# An antibody Fv against a fibronectin type-III domain

The binder covers a patch of β-strands and adjoining loops, rich in charged and polar side chains, on a fibronectin type-III domain-containing protein from Flavobacteriaceae.

Target sequence: MKRWILCLSLLCFSCDDITEVEDISEETLVVLAPVNDAVVITNNLTFTWEGVEAAETYHLQIATPNFASAVQIVKDTTLNTTSFATTLNNNSYQWRVRAEKSGYHTTYTTQNFRVEE

Starting antibody: VH: DVQLQESGPSLVKPSQTLSLTCSVTGDSIKRRMWSWIRKFPGNRLEYMGYVDGYDETSYNPSLKSRISITRDTSKNQYYLDLNSVTTEDTATYYCANYSGEYWGQGTLVTVSA VL: DIVLTQSPATLSVTPGNSVSLSCRASQSVSNILHWYQQKSHESPRLLIKFASESMSGIPSRFSGSGSGTDFTLSINSVETEDFGMYFCQQDDNSPYTFGGGTKLEIK

In silico complex, binder last:
Amino acid sequence: MKRWILCLSLLCFSCDDITEVEDISEETLVVLAPVNDAVVITNNLTFTWEGVEAAETYHLQIATPNFASAVQIVKDTTLNTTSFATTLNNNSYQWRVRAEKSGYHTTYTTQNFRVEE
Amino acid sequence: DVQLQESGPSLVKPSQTLSLTCSVTGDSIKRRMWSWIRKFPGNRLEYMGYVDGYDETSYNPSLKSRISITRDTSKNQYYLDLNSVTTEDTATYYCANYSGEYWGQGTLVTVSA
Amino acid sequence: DIVLTQSPATLSVTPGNSVSLSCRASQSVSNILHWYQQKSHESPRLLIKFASESMSGIPSRFSGSGSGTDFTLSINSVETEDFGMYFCQQDDNSPYTFGGGTKLEIK
Repeated sequence: MKRWILCLSLLCFSCDDITEVEDISEETLVVLAPVNDAVVITNNLTFTWEGVEAAETYHLQIATPNFASAVQIVKDTTLNTTSFATTLNNNSYQWRVRAEKSGYHTTYTTQNFRVEE
Repeated sequence: DVQLQESGPSLVKPSQTLSLTCSVTGDSIKRRMWSWIRKFPGNRLEYMGYVDGYDETSYNPSLKSRISITRDTSKNQYYLDLNSVTTEDTATYYCANYSGEYWGQGTLVTVSA
Repeated sequence: DIVLTQSPATLSVTPGNSVSLSCRASQSVSNILHWYQQKSHESPRLLIKFASESMSGIPSRFSGSGSGTDFTLSINSVETEDFGMYFCQQDDNSPYTFGGGTKLEIK
């Protein structure tokens, strides 16, 4: 009876500390598509990522060829969805997305990709 | 209760730098995105740019060579510098959060010889 | 740059009547279009985000619709406090742009 019963009696400490959702900045956003170094064979793209539970919005950016040496920021937008569709010319790109809530935000999750239609 | 307030000169001479401060109270600027917008005579609004929580900026290409948006998180302030102004830069300047939920009251800046 | 064309430029209305304000984009902005009100000597006030999502505290008589290139702000039973300028704004792509505005005035 001994060790199993004691473990169960310790499962629930005060729930007050667990129910507070404070700062999402330490959460990591997971991208789904296009994955890093993808070659996309159509000019019509859909960008998708997993939602962050407490997030209110997402900020998505697309740069060519990349953000560090951008010739152009092609998209710079705030969304209330976990997907974004757009048309892109053939080129090399970098895209990134972060979750946002009440002035807090995650870091960007960044991927390289190329369009060859 | 978030409040934004613009401060700076109301008169700037041509070729000088227009420098404005936005003071933010009721929230920290550290991890949020902050914008400058201006309204010209005749009710035309222009989005000037923003700065994010990593000090990365996005500027309107029409202003890119002249504009700088910076922050001081220890003072909870962010700034607009617009170089080489002309009379065409006469406008009411607003600071706002990126989403447009909170705006300052606006400050009229006149560029005149 | 994406040009937002608002029509009409001026709309005269008797309080109690309903109006529709138009915003048309030069290219698709999906649903990434927002509506602002600006009364004389005041700062802009965000009414509607993402074409149709009302901000907290905005009277239910305000509603937005549309997607792509054609957007409408509707005001049912206009009240005297509603007179002023209305602007649409897109942030689908940089540079972000505003429409030229519609002035809503008493008839």

Every structure and binding outcome here is computed, and none is measured. Numbering runs sequentially along each chain rather than by an antibody scheme. Each trial mutates the template, meaning the best design so far, and is compared with it.

## Heavy-chain CDR2 and light-chain CDR3

Heavy-chain Tyr54 lies against target His105 and Thr107, heavy-chain Ser58 hydrogen-bonds to target Asp76, and the backbone of light-chain Asp91 bonds to target Thr77. Do Tyr54→Asn, Ser58→Lys and Asp91→Tyr together reduce the binder's hold?

Yes, the predicted hold is reduced, and the template stays. The variant cannot be placed reliably on the target, and no single mutation can be blamed.

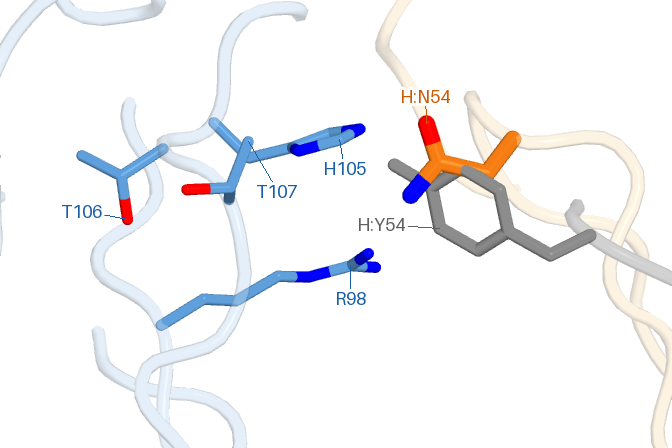
Heavy-chain Tyr54→Asn, with the old side chain gray, the new one orange, and target Arg98, His105 and Thr107 blue. The close-ups each come from a single predicted structure, whose polar contacts are dashed; the text counts only contacts that most of the models share.

Heavy-chain Tyr54 also hydrogen-bonds to the backbone of target Thr107. Does Tyr54→Glu alone raise binding?

It does in the prediction, and this variant becomes the template. The glutamate only grazes target His105 and Thr107. Elsewhere, heavy-chain Met33 gains a backbone-to-backbone hydrogen bond with target Gly103, while light-chain Asn93 eases off target Lys75. Removing the ring may let the binder settle differently.

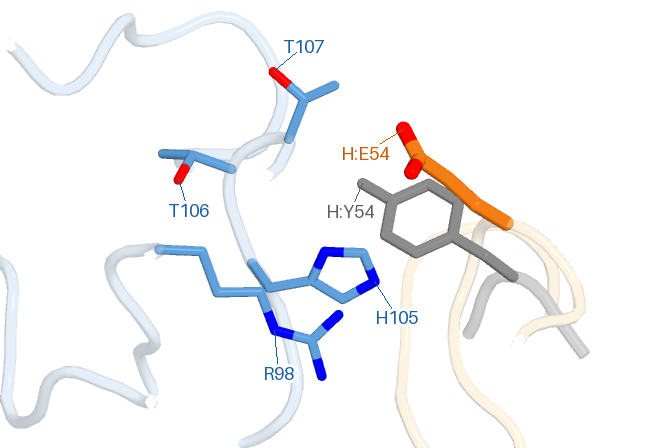
Heavy-chain Tyr54→Glu beside target Arg98, His105 and Thr107.

The backbone of heavy-chain Gly53 bonds to target His105, heavy-chain Asp55 has no lasting contact, and light-chain Asn93 skims target Lys75 through Thr77. How do Gly53→Ser, Asp55→Gly and Asn93→Asp alter the interaction?

They leave the modelled interaction about the same and are not kept. The serine hydrogen-bonds to target Arg98 and His105, and the new aspartate forms a salt bridge with target Lys75. Losses at heavy-chain Arg31 and Arg32 may offset these gains.

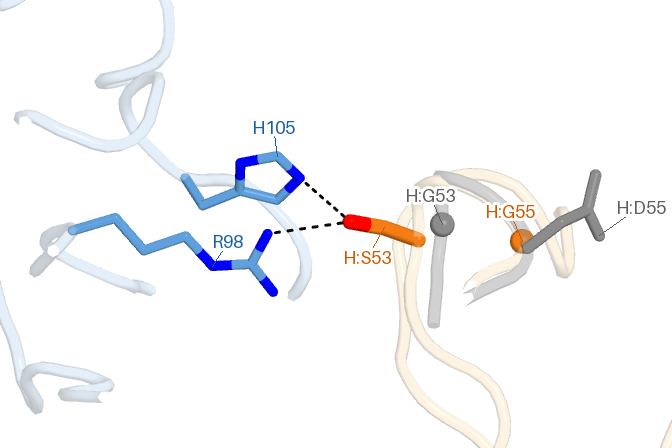
Heavy-chain Gly53→Ser and Asp55→Gly near target Arg98 and His105, with the old binder laid onto the new pose.

## Heavy-chain CDR1 and the light-chain loops

Heavy-chain Arg31 forms a salt bridge with target Asp23 and rests against target Ser25 and Tyr104. Does Arg31→Phe loosen the hold?

Yes, the computed hold is weaker, so arginine stays. Phenylalanine still meets target Tyr104, and its backbone bonds to target His105, but the salt bridge disappears, as does the bond from heavy-chain Met33 to target Gly103. A neutral ring probably suits this acidic loop less well.

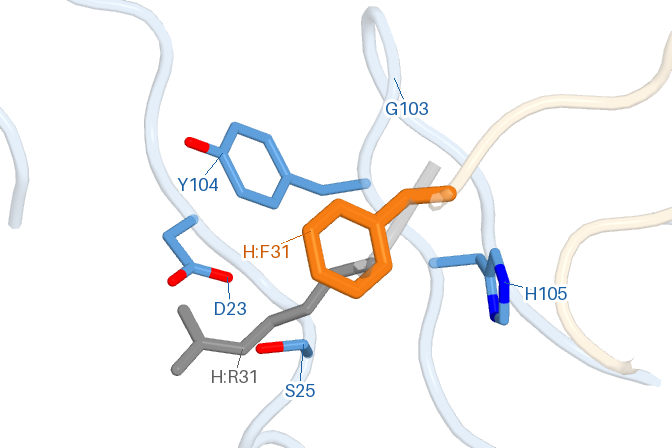
Heavy-chain Arg31→Phe among target Asp23, Ser25, Tyr104 and His105.

Heavy-chain Gly53 and light-chain Asp92 bond through their backbones to target His105 and Thr77, respectively, while light-chain Ile32 leans on target Thr78. Do Gly53→Ser, Ile32→Ser and Asp92→Ser raise binding?

They don't; predicted binding falls sharply, and all three are dropped. No dependable bound structure emerges. Losing isoleucine's nonpolar bulk could matter, but this trial does not isolate it.

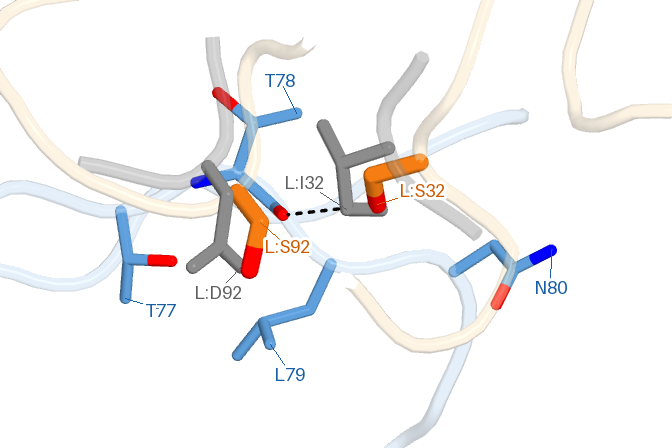
Light-chain Asp92→Ser and Ile32→Ser along target Thr77 through Asn80.

Heavy-chain Arg32 hydrogen-bonds to the backbone of target Ser102 and lies along target Gly103 and Tyr104. Light-chain Tyr96 brushes target His59, Asp76 and Thr78. How do Arg32→Leu and Tyr96→Trp change the interaction?

The predicted interaction is greatly diminished, and the template stands. The binder's position is too uncertain to show whether the branched leucine or the larger tryptophan is responsible.

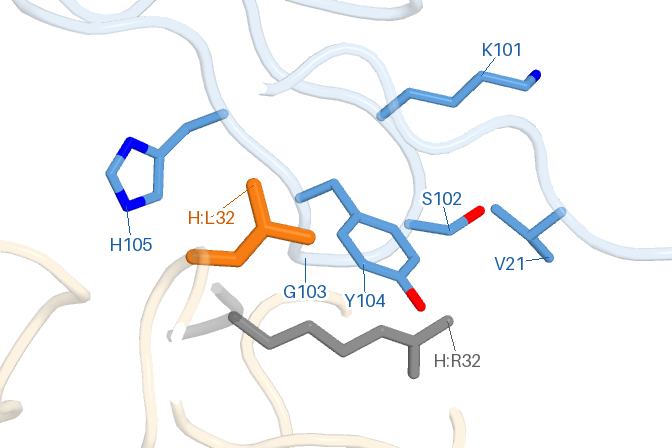
Heavy-chain Arg32→Leu by target Ser102, Gly103 and Tyr104, with the variant laid onto the earlier pose.

Heavy-chain Arg31 pairs with target Asp23, while light-chain Asp91 now only skims target Thr77 and Thr78. Do Arg31→Trp and Asp91→Asn reduce the hold?

Yes, the modelled hold is reduced, and neither is kept. The asparagine makes only faint contacts. Tryptophan, like phenylalanine, meets target Tyr104 without replacing the salt bridge, and heavy-chain Met33 again loses its backbone bond. The repetition suggests that arginine's charge matters here.

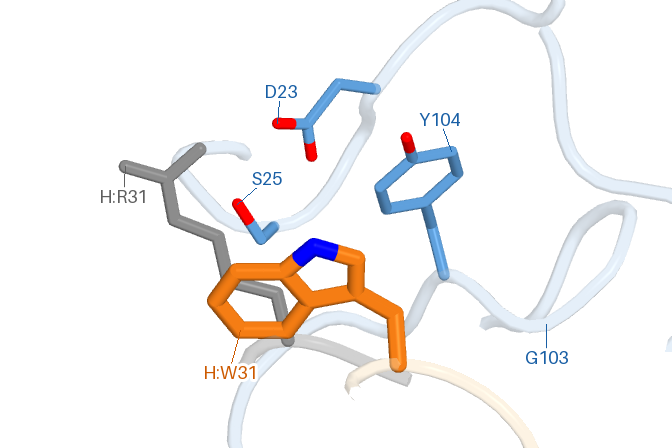
Heavy-chain Arg31→Trp near target Asp23, Ser25 and Tyr104.

Heavy-chain Arg32 follows target Ser102 through Tyr104, and heavy-chain Met33 nestles among target Glu100, Gly103 and His105. Do Arg32→Ile and Met33→Leu raise binding?

They don't; expected binding is far lower, and both are discarded. There is no trustworthy placement to inspect. Branched side chains may fit this target loop less readily than long, flexible ones, though either mutation could be responsible.

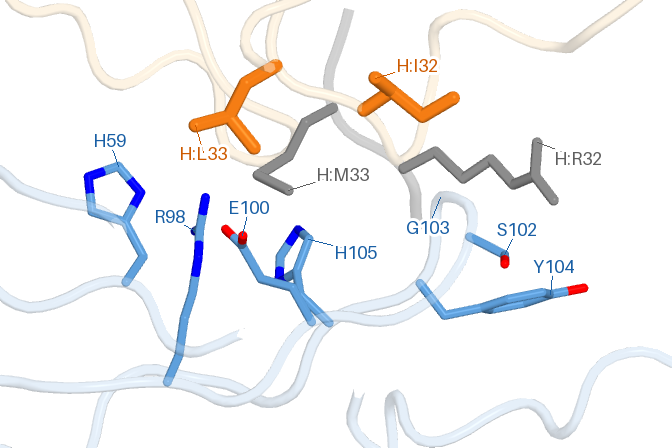
Heavy-chain Met33→Leu and Arg32→Ile near target Glu100 and Ser102 through His105.

## The target's threonine strand and histidine loop

Heavy-chain Gly53 and light-chain Asp92 make backbone hydrogen bonds to target His105 and Thr77, respectively, and light-chain Asp91 grazes target Thr77 and Thr78. How do Gly53→Ser, Asp91→Thr and Asp92→Ser alter the interaction?

The predicted interaction is greatly enhanced, and all three enter the template. Heavy-chain Ser53 keeps the backbone bond to target His105 and adds one from its hydroxyl. Light-chain Thr91 and Ser92 both bond through their backbones to target Thr78, and the bond to target Thr77 survives.

Shedding two negative charges near target Asp76 may let the light-chain loop approach the strand, although the credit belongs to the set. Both serine mutations also accompanied light-chain Ile32→Ser earlier, which casts suspicion on that mutation without proving it harmful.

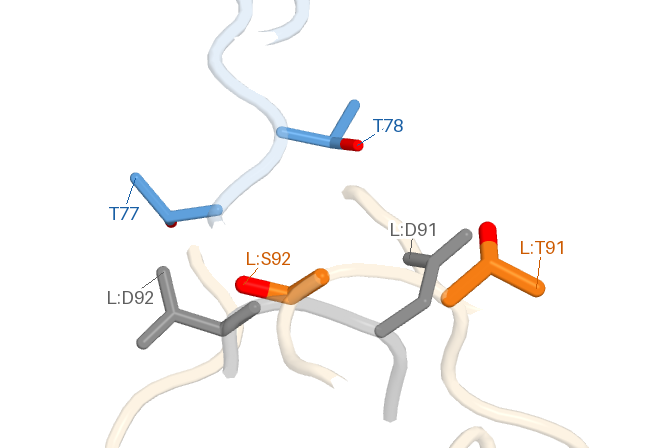
Light-chain Asp92→Ser and Asp91→Thr beside target Thr77 and Thr78.

Heavy-chain Tyr50 makes only glancing contact with target His59 and Arg98. Does Tyr50→Met weaken the hold?

Yes, the computed hold is weaker, and tyrosine stays. Methionine still brushes target Arg98, so the contacts explain little. The ring may help support the binder's own loops.

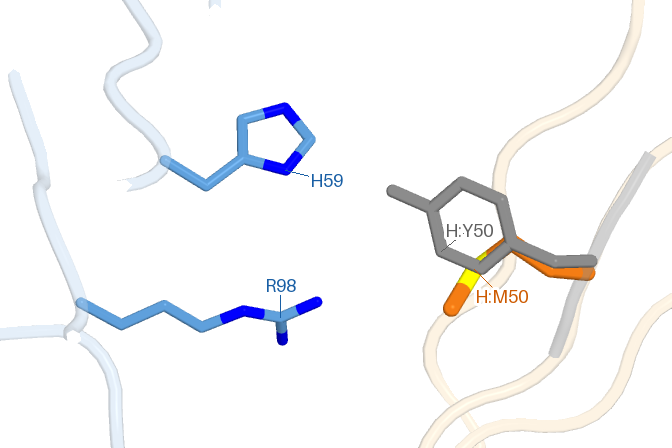
Heavy-chain Tyr50→Met near target His59 and Arg98.

Heavy-chain Met33 sits against target Glu100, Gly103 and His105, with a backbone bond to the glycine. Does Met33→Phe raise binding?

It doesn't; it lowers predicted binding and is set aside. Phenylalanine keeps those contacts and even adds target Tyr104, so they do not account for the result. A rigid ring may fit less comfortably than methionine.

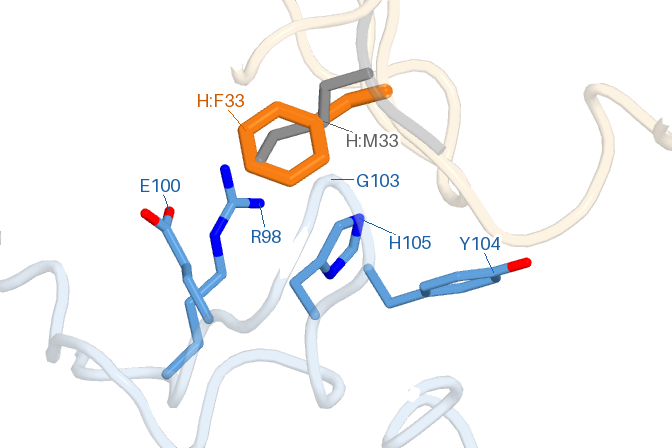
Heavy-chain Met33→Phe among target Glu100, Gly103, Tyr104 and His105.

Heavy-chain Arg32 still bonds to target Ser102 and touches target Gly103 and Tyr104, while heavy-chain Glu54 skims target His105 and Thr107. How do Arg32→Pro and Glu54→Ser affect the interaction?

The modelled interaction is enhanced, and both join the template. Proline rests against target Tyr104, the serine has no consistent partner, and heavy-chain Asp27 gains a hydrogen bond to that same tyrosine. Proline may steady a useful loop shape, though its effect cannot be separated from the serine's. Losing arginine's contacts therefore seems insufficient to explain the earlier leucine and isoleucine results.

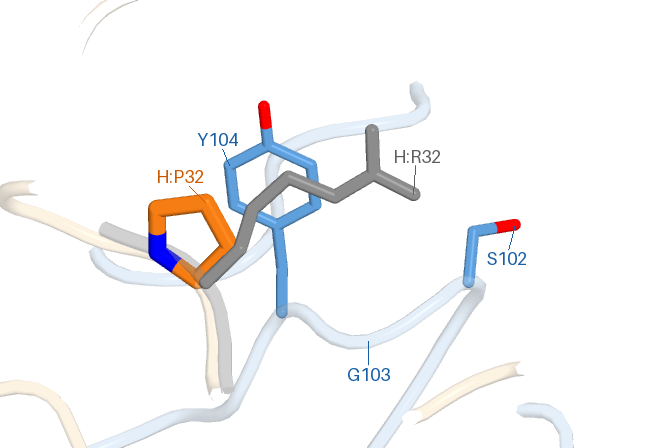
Heavy-chain Arg32→Pro beside target Ser102, Gly103 and Tyr104.

## The target's arginines and heavy-chain CDR3

Heavy-chain Asp52 and Glu56 form salt bridges with target Arg98 and Arg96, respectively, and heavy-chain Ser99 touches target Ser102. Do Asp52→Lys, Glu56→Gln and Ser99→Lys reduce the hold?

Yes, the predicted hold is much reduced, and the template is unchanged. No reliable complex emerges. Removing both acids and setting a lysine opposite an arginine plausibly turns attraction into repulsion, though the other lysine may contribute.

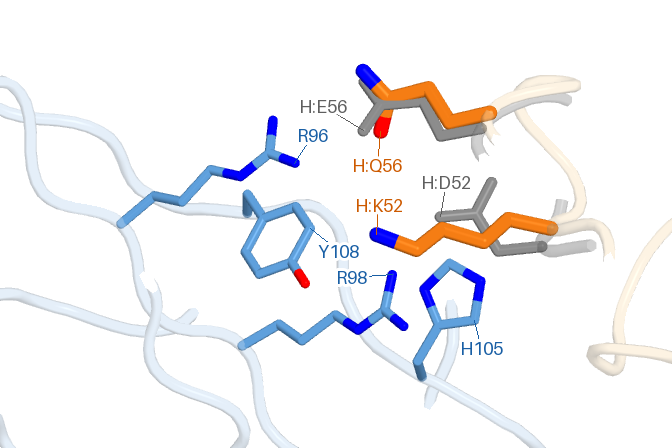
Heavy-chain Asp52→Lys and Glu56→Gln by target Arg96 and Arg98, with the variant laid onto the earlier pose.

Heavy-chain Tyr98 and Ser99 lie against target Gly103 and Ser102, while heavy-chain Glu101 sits near the similarly charged target Glu22. Do Tyr98→Asp, Ser99→Gly and Glu101→Asp raise binding?

They don't; computed binding drops, and none is kept. Heavy-chain Asp98 and Gly99 scarcely reach the target loop, while heavy-chain Asp101 meets target Val21. New hydrogen bonds appear elsewhere, but the light chain loses contacts with target Asp76 and Thr77. The smaller side chains probably cover the loop less well.

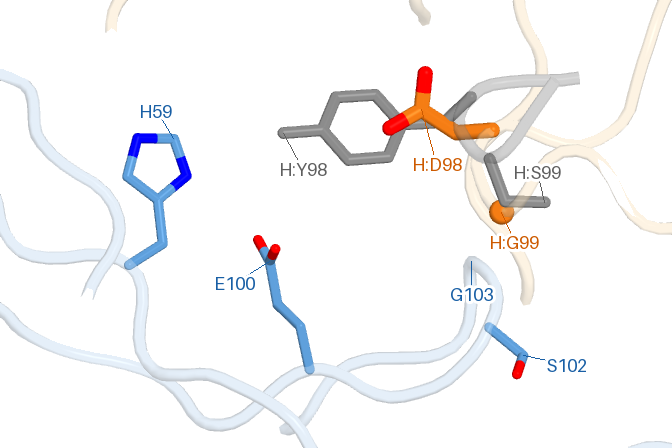
Heavy-chain Tyr98→Asp and Ser99→Gly near target Glu100, Ser102 and Gly103.

Heavy-chain Tyr98 covers target Gly103, light-chain Phe50 lies over target Glu56 and Thr57, and the backbone of light-chain Ser92 bonds to target Thr77 and Thr78. How do Tyr98→Asp, Phe50→Asn and Ser92→Asn alter the interaction?

The expected interaction is greatly diminished, so the template stays. The variant has no convincing placement. Trading two aromatic rings for small polar groups may remove too much contact surface, but the effects are not separated.

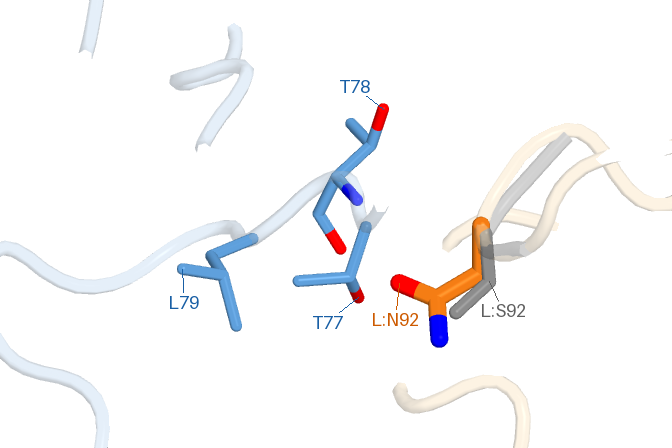
Light-chain Ser92→Asn by target Thr77, Thr78 and Leu79, with the variant laid onto the earlier pose.

## The whole interface

The best design, predicted to bind far better than the start, carries heavy-chain Arg32→Pro, Gly53→Ser and Tyr54→Ser (by way of glutamate), with light-chain Asp91→Thr and Asp92→Ser.

Final sequence: VH: DVQLQESGPSLVKPSQTLSLTCSVTGDSIKRPMWSWIRKFPGNRLEYMGYVDSSDETSYNPSLKSRISITRDTSKNQYYLDLNSVTTEDTATYYCANYSGEYWGQGTLVTVSA VL: DIVLTQSPATLSVTPGNSVSLSCRASQSVSNILHWYQQKSHESPRLLIKFASESMSGIPSRFSGSGSGTDFTLSINSVETEDFGMYFCQQTSNSPYTFGGGTKLEIK

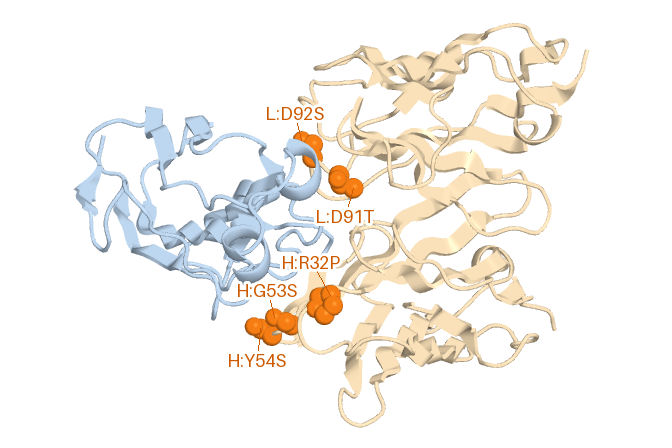
The final complex, with the target pale blue, the binder pale orange, and side chains that differ from the start as orange spheres.

The predictions favor a close fit around the target loop from Ser102 to His105. The heavy chain supplies it with flexible Met33, compact Pro32, the hydroxyl of Ser53 and the ring of Tyr98, and needs no large side chain at position 54. They also favor complementary charges: heavy-chain Arg31 facing target Asp23 and Glu26, and heavy-chain Asp52 and Glu56 facing target Arg98 and Arg96.

Along target Thr77 to Leu79, the preferred light chain has small, neutral polar residues at positions 91 and 92, supported by nonpolar Ile32, while its Phe50 covers the neighboring strand. Many of these preferences rest on grouped mutations.

The clearest things to avoid are aromatic rings at heavy-chain positions 31 and 33 and methionine in place of heavy-chain Tyr50. More tentatively, the predictions argue against branched side chains at heavy-chain position 32, positive charge opposite the target's arginines, and small polar replacements for heavy-chain Tyr98 or light-chain Ile32 and Phe50.